The target is a DUF11 domain-containing protein from Kitasatospora.

Target sequence: MSRESVRNTLVAAGAVMALAASAGAPSAAGLRATAAPVSDLRVERSDPAAAPPGGTTTVHASVSNGGPDRTASGFTVLVVLPPGVEAEGPFFPASCQVFPAAEPAGGEQVRCDFPAGLPPQRSATALVPLRLGPHVPAPGTLTGGRVQVTGPDDPDPSDNRRPFEIPVSAVS

Starting minibinder: MERIEVPLEESDGITATVVLEDDPSRPAVSQIWVNDLYFEFEPVPLRRGRFRVAIARDGDVRERRLTIEDAIALLKEVASR

The predicted pose of the binder on its target:
């Protein structure tokens, strides 16, 4: 399903020289646009609620903007699920799409796109409902999950990822 | 109406144009931040002129069904806050 987004137009005092990566790369040392927007995306730590084998729970994949500015670009929230679970919508935002595991022993991936404009000191949360396999060990813990954010406003993805675990409750 | 452009001016002077696509046969979700609220507008299948609207702040998500007219009015009201 294709998504349509509306681009906010920011009116900044003084010229904002958004990364004018002209062809041929601006290599002039020291050239810097004044008043460029600054934002800082961070993944919040959260484990989903426990569920029994065959049961459901929801990953709340939250990304906050430390600011001081609104995000100037769209960003993607990636949820990597532990092996042994299956993403099972409906998802929020509607842009979320499920992809197969990136690695043979890994879990499914859910990628959710958000548009530019996340205000400072606010968060964007993707909601990823899932179902545990009927034969996952119980009680126990499913490991290997993580949430990460990527986008031009935070180019270092190593600071923008957090693991999560899914507690597996006893079968009653 | 297949494509509706909604110009907005937020109270801090920031301007934006929201595009709502009213085509039930080709569902397209429009996403926008207006002030501190995140909005999604998805055409209701087989119901021209109606949207499923998700409104979120900090992960608190609420959904409503609105006509196009009410969706535009909501966007403008929130922008003016």
């Amino acid at each position: 399903m294709s998504r349509e987004s509306v681009r906010n137009t920011l009116v900044a005092a003084g010229a904002v020289m958004a990364l004018a990566a002209s062809a041929g790369a601006p290599s002039a040392a020291g050239l810097r646009a004044t008043a460029a927007p600054v934002s800082d995306l961070r993944v919040e730590r959260s484990d989903p609620a426990a569920a029994p084998p065959g049961g459901t729970t929801t990953v709340h994949a939250s990304v906050s903007n430390g600011g001081p500015d609104r995000t100037a670009s769209g960003f993607t929230v990636l949820v990597v699920l532990p092996p042994g679970v299956e993403a099972e919508g409906p998802f929020f935002p509607a842009s979320c799409q499920v992809f197969p595991a990136a690695e043979p022993a890994g879990g499914e991936q859910v990628r959710c796109d958000f548009p530019a404009g996340l205000p400072p000191q606010r968060s964007a949360t993707a909601l990823v409902p899932l179902r545990l396999g009927p034969h996952v060990p119980a009680p126990g813990t499913l490991t290997g999950g993580r949430v990460q954010v990527t986008g031009p406003d935070d180019p270092d993805p190593s600071d923008n990822r957090r693991p999560f675990e899914i507690p597996v409750s006893a079968v009653s | 109406m297949e494509r509706i452009e909604v110009p907005l001016e937020e109270s801090d002077g920031i301007t934006a144009t929201v595009v709502l696509e009213d085509d039930p046969s080709r569902p397209a979700v429009s996403q926008i931040w207006v002030n501190d609220l995140y909005f999604e507008f998805e055409p209701v299948p087989l119901r021209r002129g109606r949207f499923r609207v998700a409104i979120a702040r900090d992960g608190d998500v609420r959904e409503r069904r609105l006509t196009i007219e009410d969706a535009i009015a909501l966007l403008k009201e929130v922008a003016s806050r």

Every structure here is computed rather than measured, as is every verdict on whether binding rises, falls or holds.

## Round 1: Position 35

What happens on changing the binder's loop asparagine 35 to aspartate?

Prediction: Binding stays about level, so the starting design remains the incumbent. The pose shifts, but both residues hydrogen-bond to target Arg70 through their backbone, which may explain why the side chain matters little.

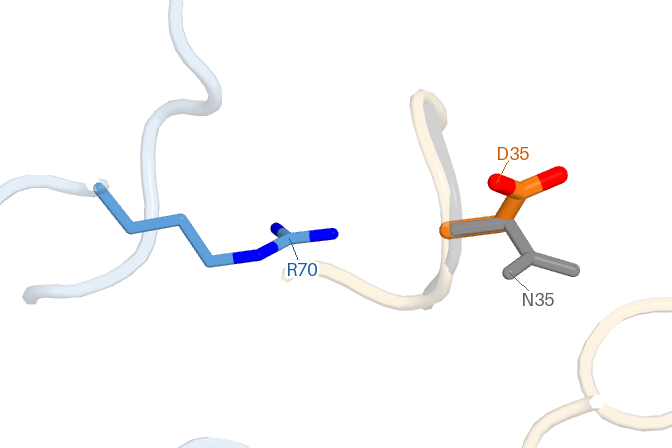
Asparagine 35 to aspartate near target Arg70, with the old side chain gray, the new one orange and target residues blue. These views use one predicted model apiece and draw its polar contacts as dashes; some don't hold up in repeat predictions, and the text doesn't count them.

## Round 2: Positions 31, 35 and 57

What about glutamine 31 to arginine, asparagine 35 to leucine and arginine 57 to asparagine together?

Prediction: The trio is predicted to diminish binding sharply, and no reliable pose emerges. In the incumbent, Gln31 hydrogen-bonds to the backbone of target Asp113 and rests against Pro115. Arginine may fit poorly there, but no single replacement can be blamed.

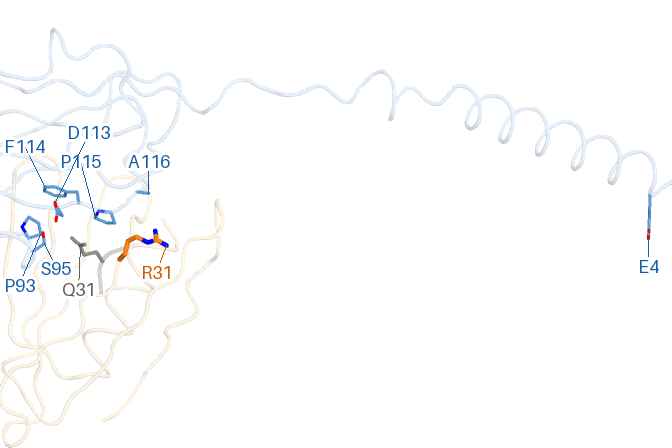
Glutamine 31 to arginine, with target Asp113, Phe114 and Pro115.

## Round 3: Positions 35, 38 and 40

How does the binder fare with asparagine 35 to alanine, tyrosine 38 to leucine and glutamate 40 to valine?

Prediction: Together they are predicted to boost binding, making this the new incumbent. Ala35 keeps the backbone bond to target Arg70. On strand 4, Leu38 retains tyrosine's contacts with target Phe92, Phe114 and Pro115 but loses Pro93. Val40 still touches Phe92 and Pro93, giving up glutamate's packing and hydrogen bond at Ala94.

As the pose shifts, binder Val29 reaches target Ser95 and binder Glu42 reaches Ala94. Compact nonpolar side chains plausibly suit this greasy patch, though the credit is shared.

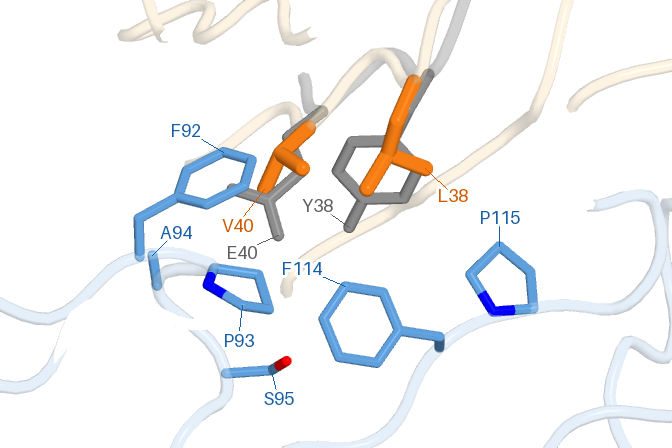
Tyrosine 38 to leucine and glutamate 40 to valine, with target Phe92, Pro93, Phe114 and Pro115.

## Round 4: Position 57

On strand 5, what does arginine 57 to tryptophan do?

Prediction: A steep drop in binding is expected. Tryptophan packs against target Arg122 and removes a pairing of like charges, which sounds helpful. However, the pose moves, binder Asp58 loses a hydrogen bond to target Ser123, and binder Glu42 leaves Ala94. Those losses may outweigh the gain.

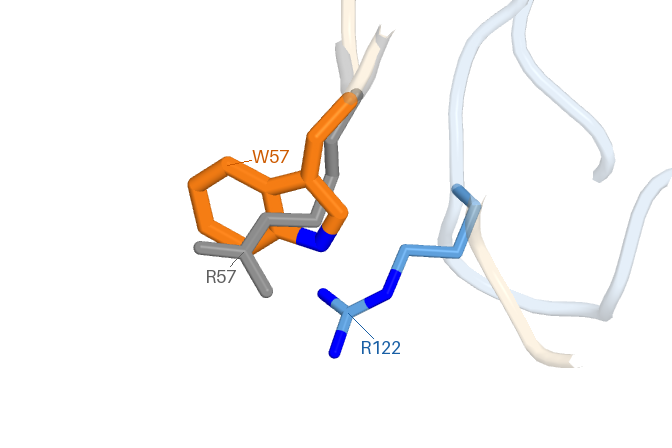
Arginine 57 to tryptophan beside target Arg122.

## Round 5: Positions 16, 35 and 40

What follows from alanine 16 to glutamate, alanine 35 to asparagine and valine 40 to glutamate?

Prediction: This set is predicted to diminish binding. Glu40 recovers its contacts with target Ala94, but Asn35 only grazes Arg70 and Pro119, without the backbone bond. Binder Val29 and Glu42 lose the contacts gained in round 3. Position 16 has no lasting target contact either way, and its share of the loss is unknown.

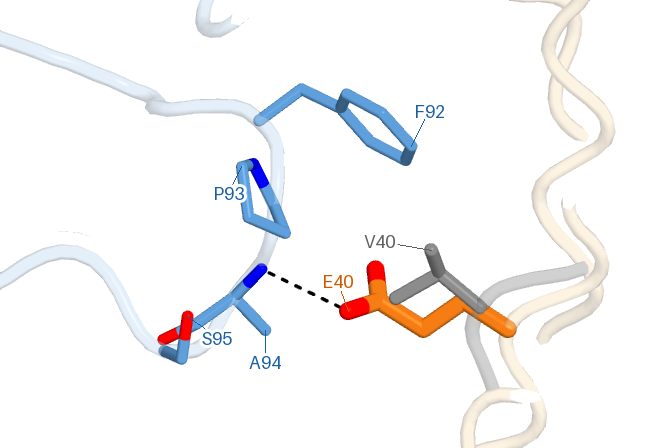
Valine 40 to glutamate, with target Phe92, Pro93, Ala94 and Ser95.

## Round 6: Position 56

How does strand 5 respond to alanine 56 to phenylalanine?

Prediction: Modelled binding falls heavily, leaving the binder's placement uncertain. The incumbent's Ala56 sits against target Phe92, where there is probably too little room for another ring.

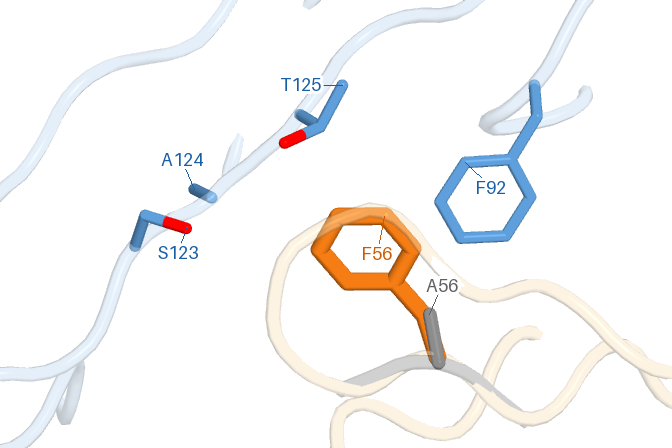
Alanine 56 to phenylalanine, overlaid on the earlier pose near target Phe92 and Thr125.

## Round 7: Position 61

What is the effect of valine 61 to serine, on strand 6?

Prediction: Serine is predicted to diminish binding. Valine touches both Phe92 and Leu127 of the target, whereas serine keeps only Phe92. A small polar group likely covers these hydrophobic residues less well.

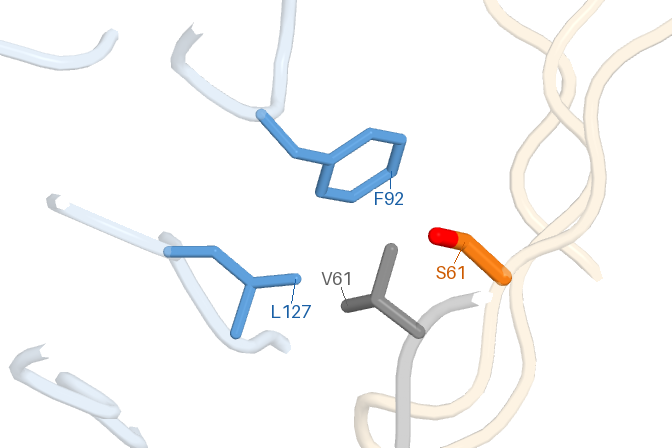
Valine 61 to serine, with target Phe92 and Leu127.

## Round 8: Position 38

Does it matter if we change leucine 38 to isoleucine?

Prediction: Computed binding is much weaker, with no dependable pose. Leu38 nestles against target Phe92, Phe114 and Pro115. Isoleucine has the same atoms but branches closer to the backbone, which may spoil that fit.

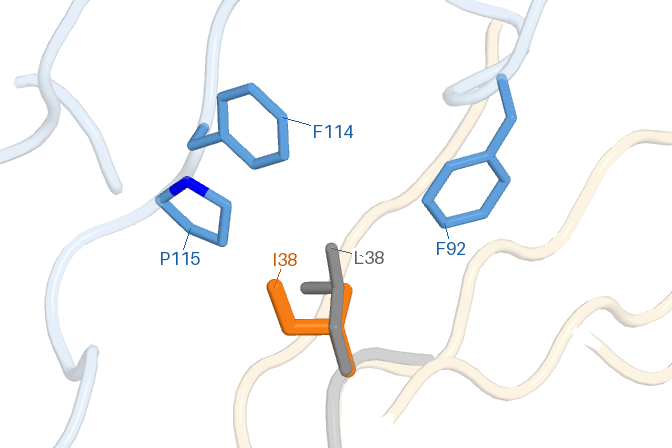
Leucine 38 to isoleucine, overlaid on the earlier pose with target Phe92, Phe114 and Pro115.

## Round 9: Position 61

And valine 61 to isoleucine?

Prediction: Binding is essentially unchanged, and the incumbent stays. Despite a shifted pose, isoleucine preserves the contacts with target Phe92 and Leu127. Alongside serine's result, this suggests the position needs a nonpolar side chain that reaches both.

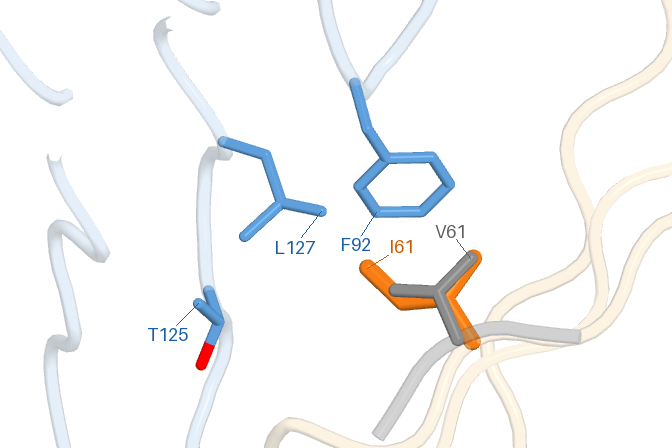
Valine 61 to isoleucine, with target Phe92, Thr125 and Leu127.

## Round 10: Position 38

What comes of leucine 38 to valine?

Prediction: Valine is predicted to diminish binding greatly, and the complex cannot be modelled with confidence. Like isoleucine, it branches at its first side-chain carbon. Tyrosine and leucine branch farther out, which may be what lets them reach target Phe92, Phe114 and Pro115.

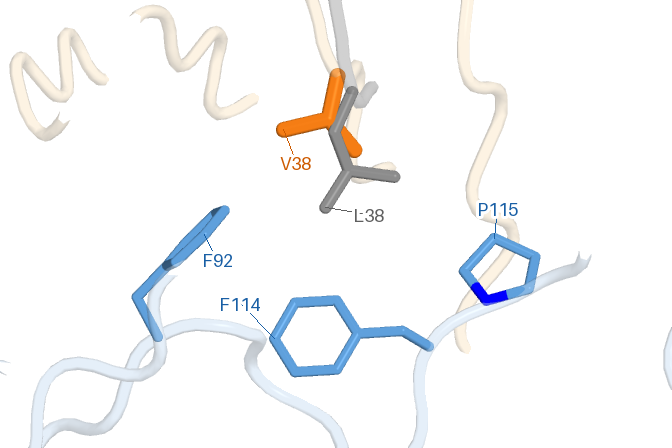
Leucine 38 to valine, overlaid on the earlier pose with target Phe92, Phe114 and Pro115.

## Round 11: Position 15

On strand 2, how does threonine 15 to leucine play out?

Prediction: Expected binding drops a long way, and no trustworthy pose is found. Thr15 has no consistent contact with the target, so the interface offers no explanation. Threonine favors strands, and an effect on the binder's own fold is possible.

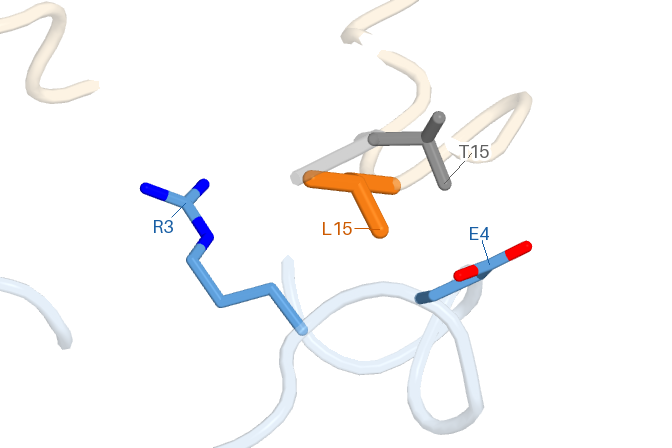
Threonine 15 to leucine, overlaid on the earlier pose with target Arg3 and Glu4.

## Round 12: Position 58

What if we change the loop's aspartate 58 to glutamine?

Prediction: The replacement is predicted to diminish binding severely, leaving the pose in doubt. Asp58 forms a salt bridge with target Arg122 and hydrogen-bonds to Ser123, including its backbone. Neutral glutamine cannot make the salt bridge, and its extra length may misalign the hydrogen bonds.

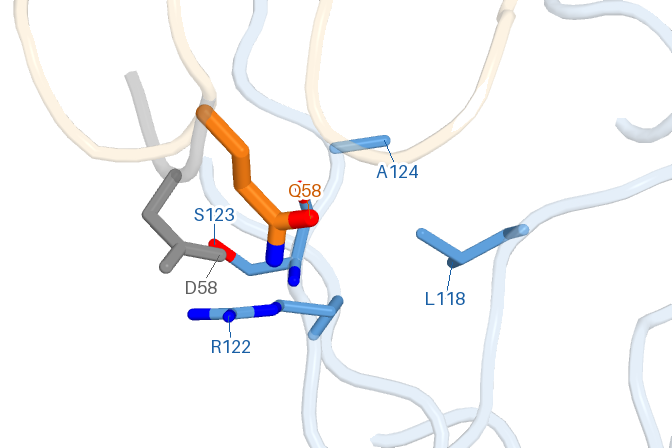
Aspartate 58 to glutamine, overlaid on the earlier pose with target Arg122 and Ser123.

## Round 13: Positions 32, 56 and 58

Where do isoleucine 32 to methionine, alanine 56 to isoleucine and aspartate 58 to leucine lead?

Prediction: Binding comes out far weaker in the model, without a convincing pose. Ile32 only brushes target Pro115. The other replacements add bulk beside target Phe92 and remove the charge facing Arg122. Both echo earlier losses, though their effects cannot be separated here.

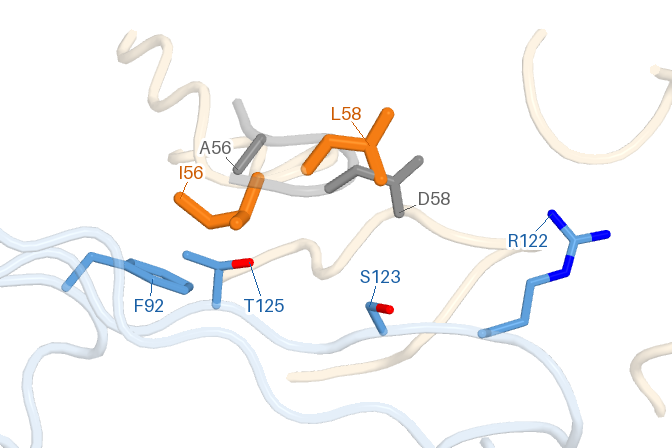
Aspartate 58 to leucine and alanine 56 to isoleucine, with target Phe92, Arg122 and Ser123.

## Round 14: Position 14

What does isoleucine 14 to tyrosine do on strand 2?

Prediction: Tyrosine is predicted to boost binding and joins the incumbent. Isoleucine had no persistent target contact, while tyrosine lies against target Arg70. Aromatic rings pair well with arginine's flat, charged end, which may explain the gain even as binder Val29 and Glu42 slip away from target Ser95 and Ala94.

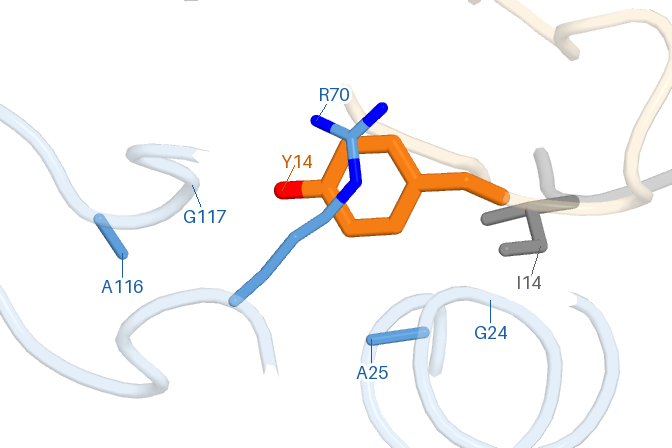
Isoleucine 14 to tyrosine, with target Arg70, Ala116 and Gly117.

## Round 15: Position 48

How about arginine 48 to proline, in a binder loop?

Prediction: Proline is predicted to boost binding, and it too is carried forward. Neither residue steadily touches the target, so direct contacts do not explain this. Proline may stiffen the loop, and in the shifted pose binder Val29 regains target Ser95.

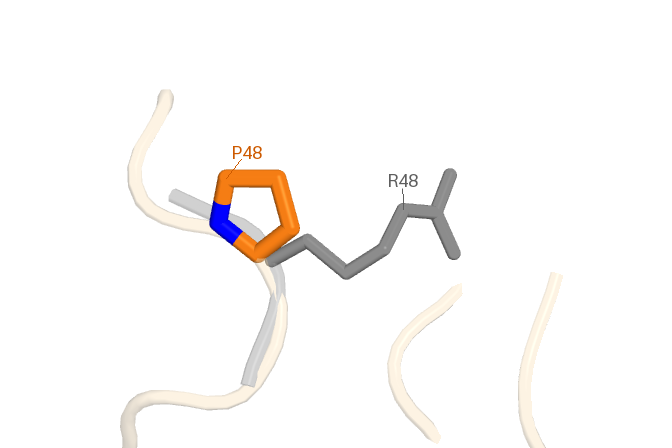
Arginine 48 to proline, with no target residue close enough to draw.

## Round 16: Position 44

What results from changing the loop's valine 44 to aspartate?

Prediction: Binding holds roughly steady, and the incumbent keeps its valine. The pose moves, but neither side chain maintains contact with the target, consistent with a tolerant position.

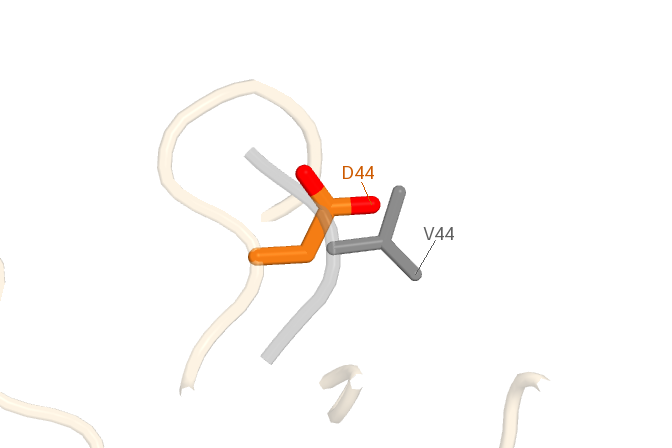
Valine 44 to aspartate, with no target residue close enough to draw.

## What the predictions favor

The best design carries Tyr14, Ala35, Leu38, Val40 and Pro48. It is predicted to bind far better than the starting design, with a confidently modelled interface.

Final sequence: MERIEVPLEESDGYTATVVLEDDPSRPAVSQIWVADLLFVFEPVPLRPGRFRVAIARDGDVRERRLTIEDAIALLKEVASR

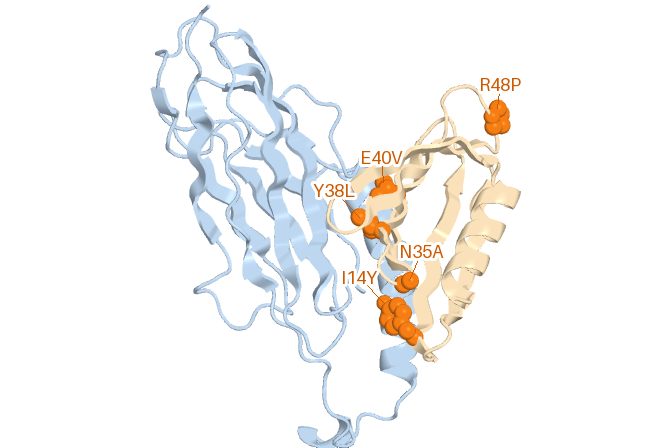
The final complex, with the target pale blue, the binder pale orange and the changed side chains as orange spheres.

The predictions favor a close-fitting nonpolar surface around target Phe92: binder Leu38 and Val40, small alanines at 54 and 56, and valine or isoleucine at 61 to reach target Leu127. Alongside it, binder Gln31 and Trp33 pack against target Pro115 and hydrogen-bond to the target backbone, though neither was tested alone.

The target's arginines call for acidic or aromatic partners. Binder Asp36 and Asp58 pair with Arg122, while binder Glu10 and Tyr14 engage Arg70. Away from the interface, proline is preferred to arginine at binder position 48.

The replacements to avoid in the binder are isoleucine or valine at 38, bulk at 56, tryptophan at 57, a neutral residue at 58, serine at 61 and leucine at 15.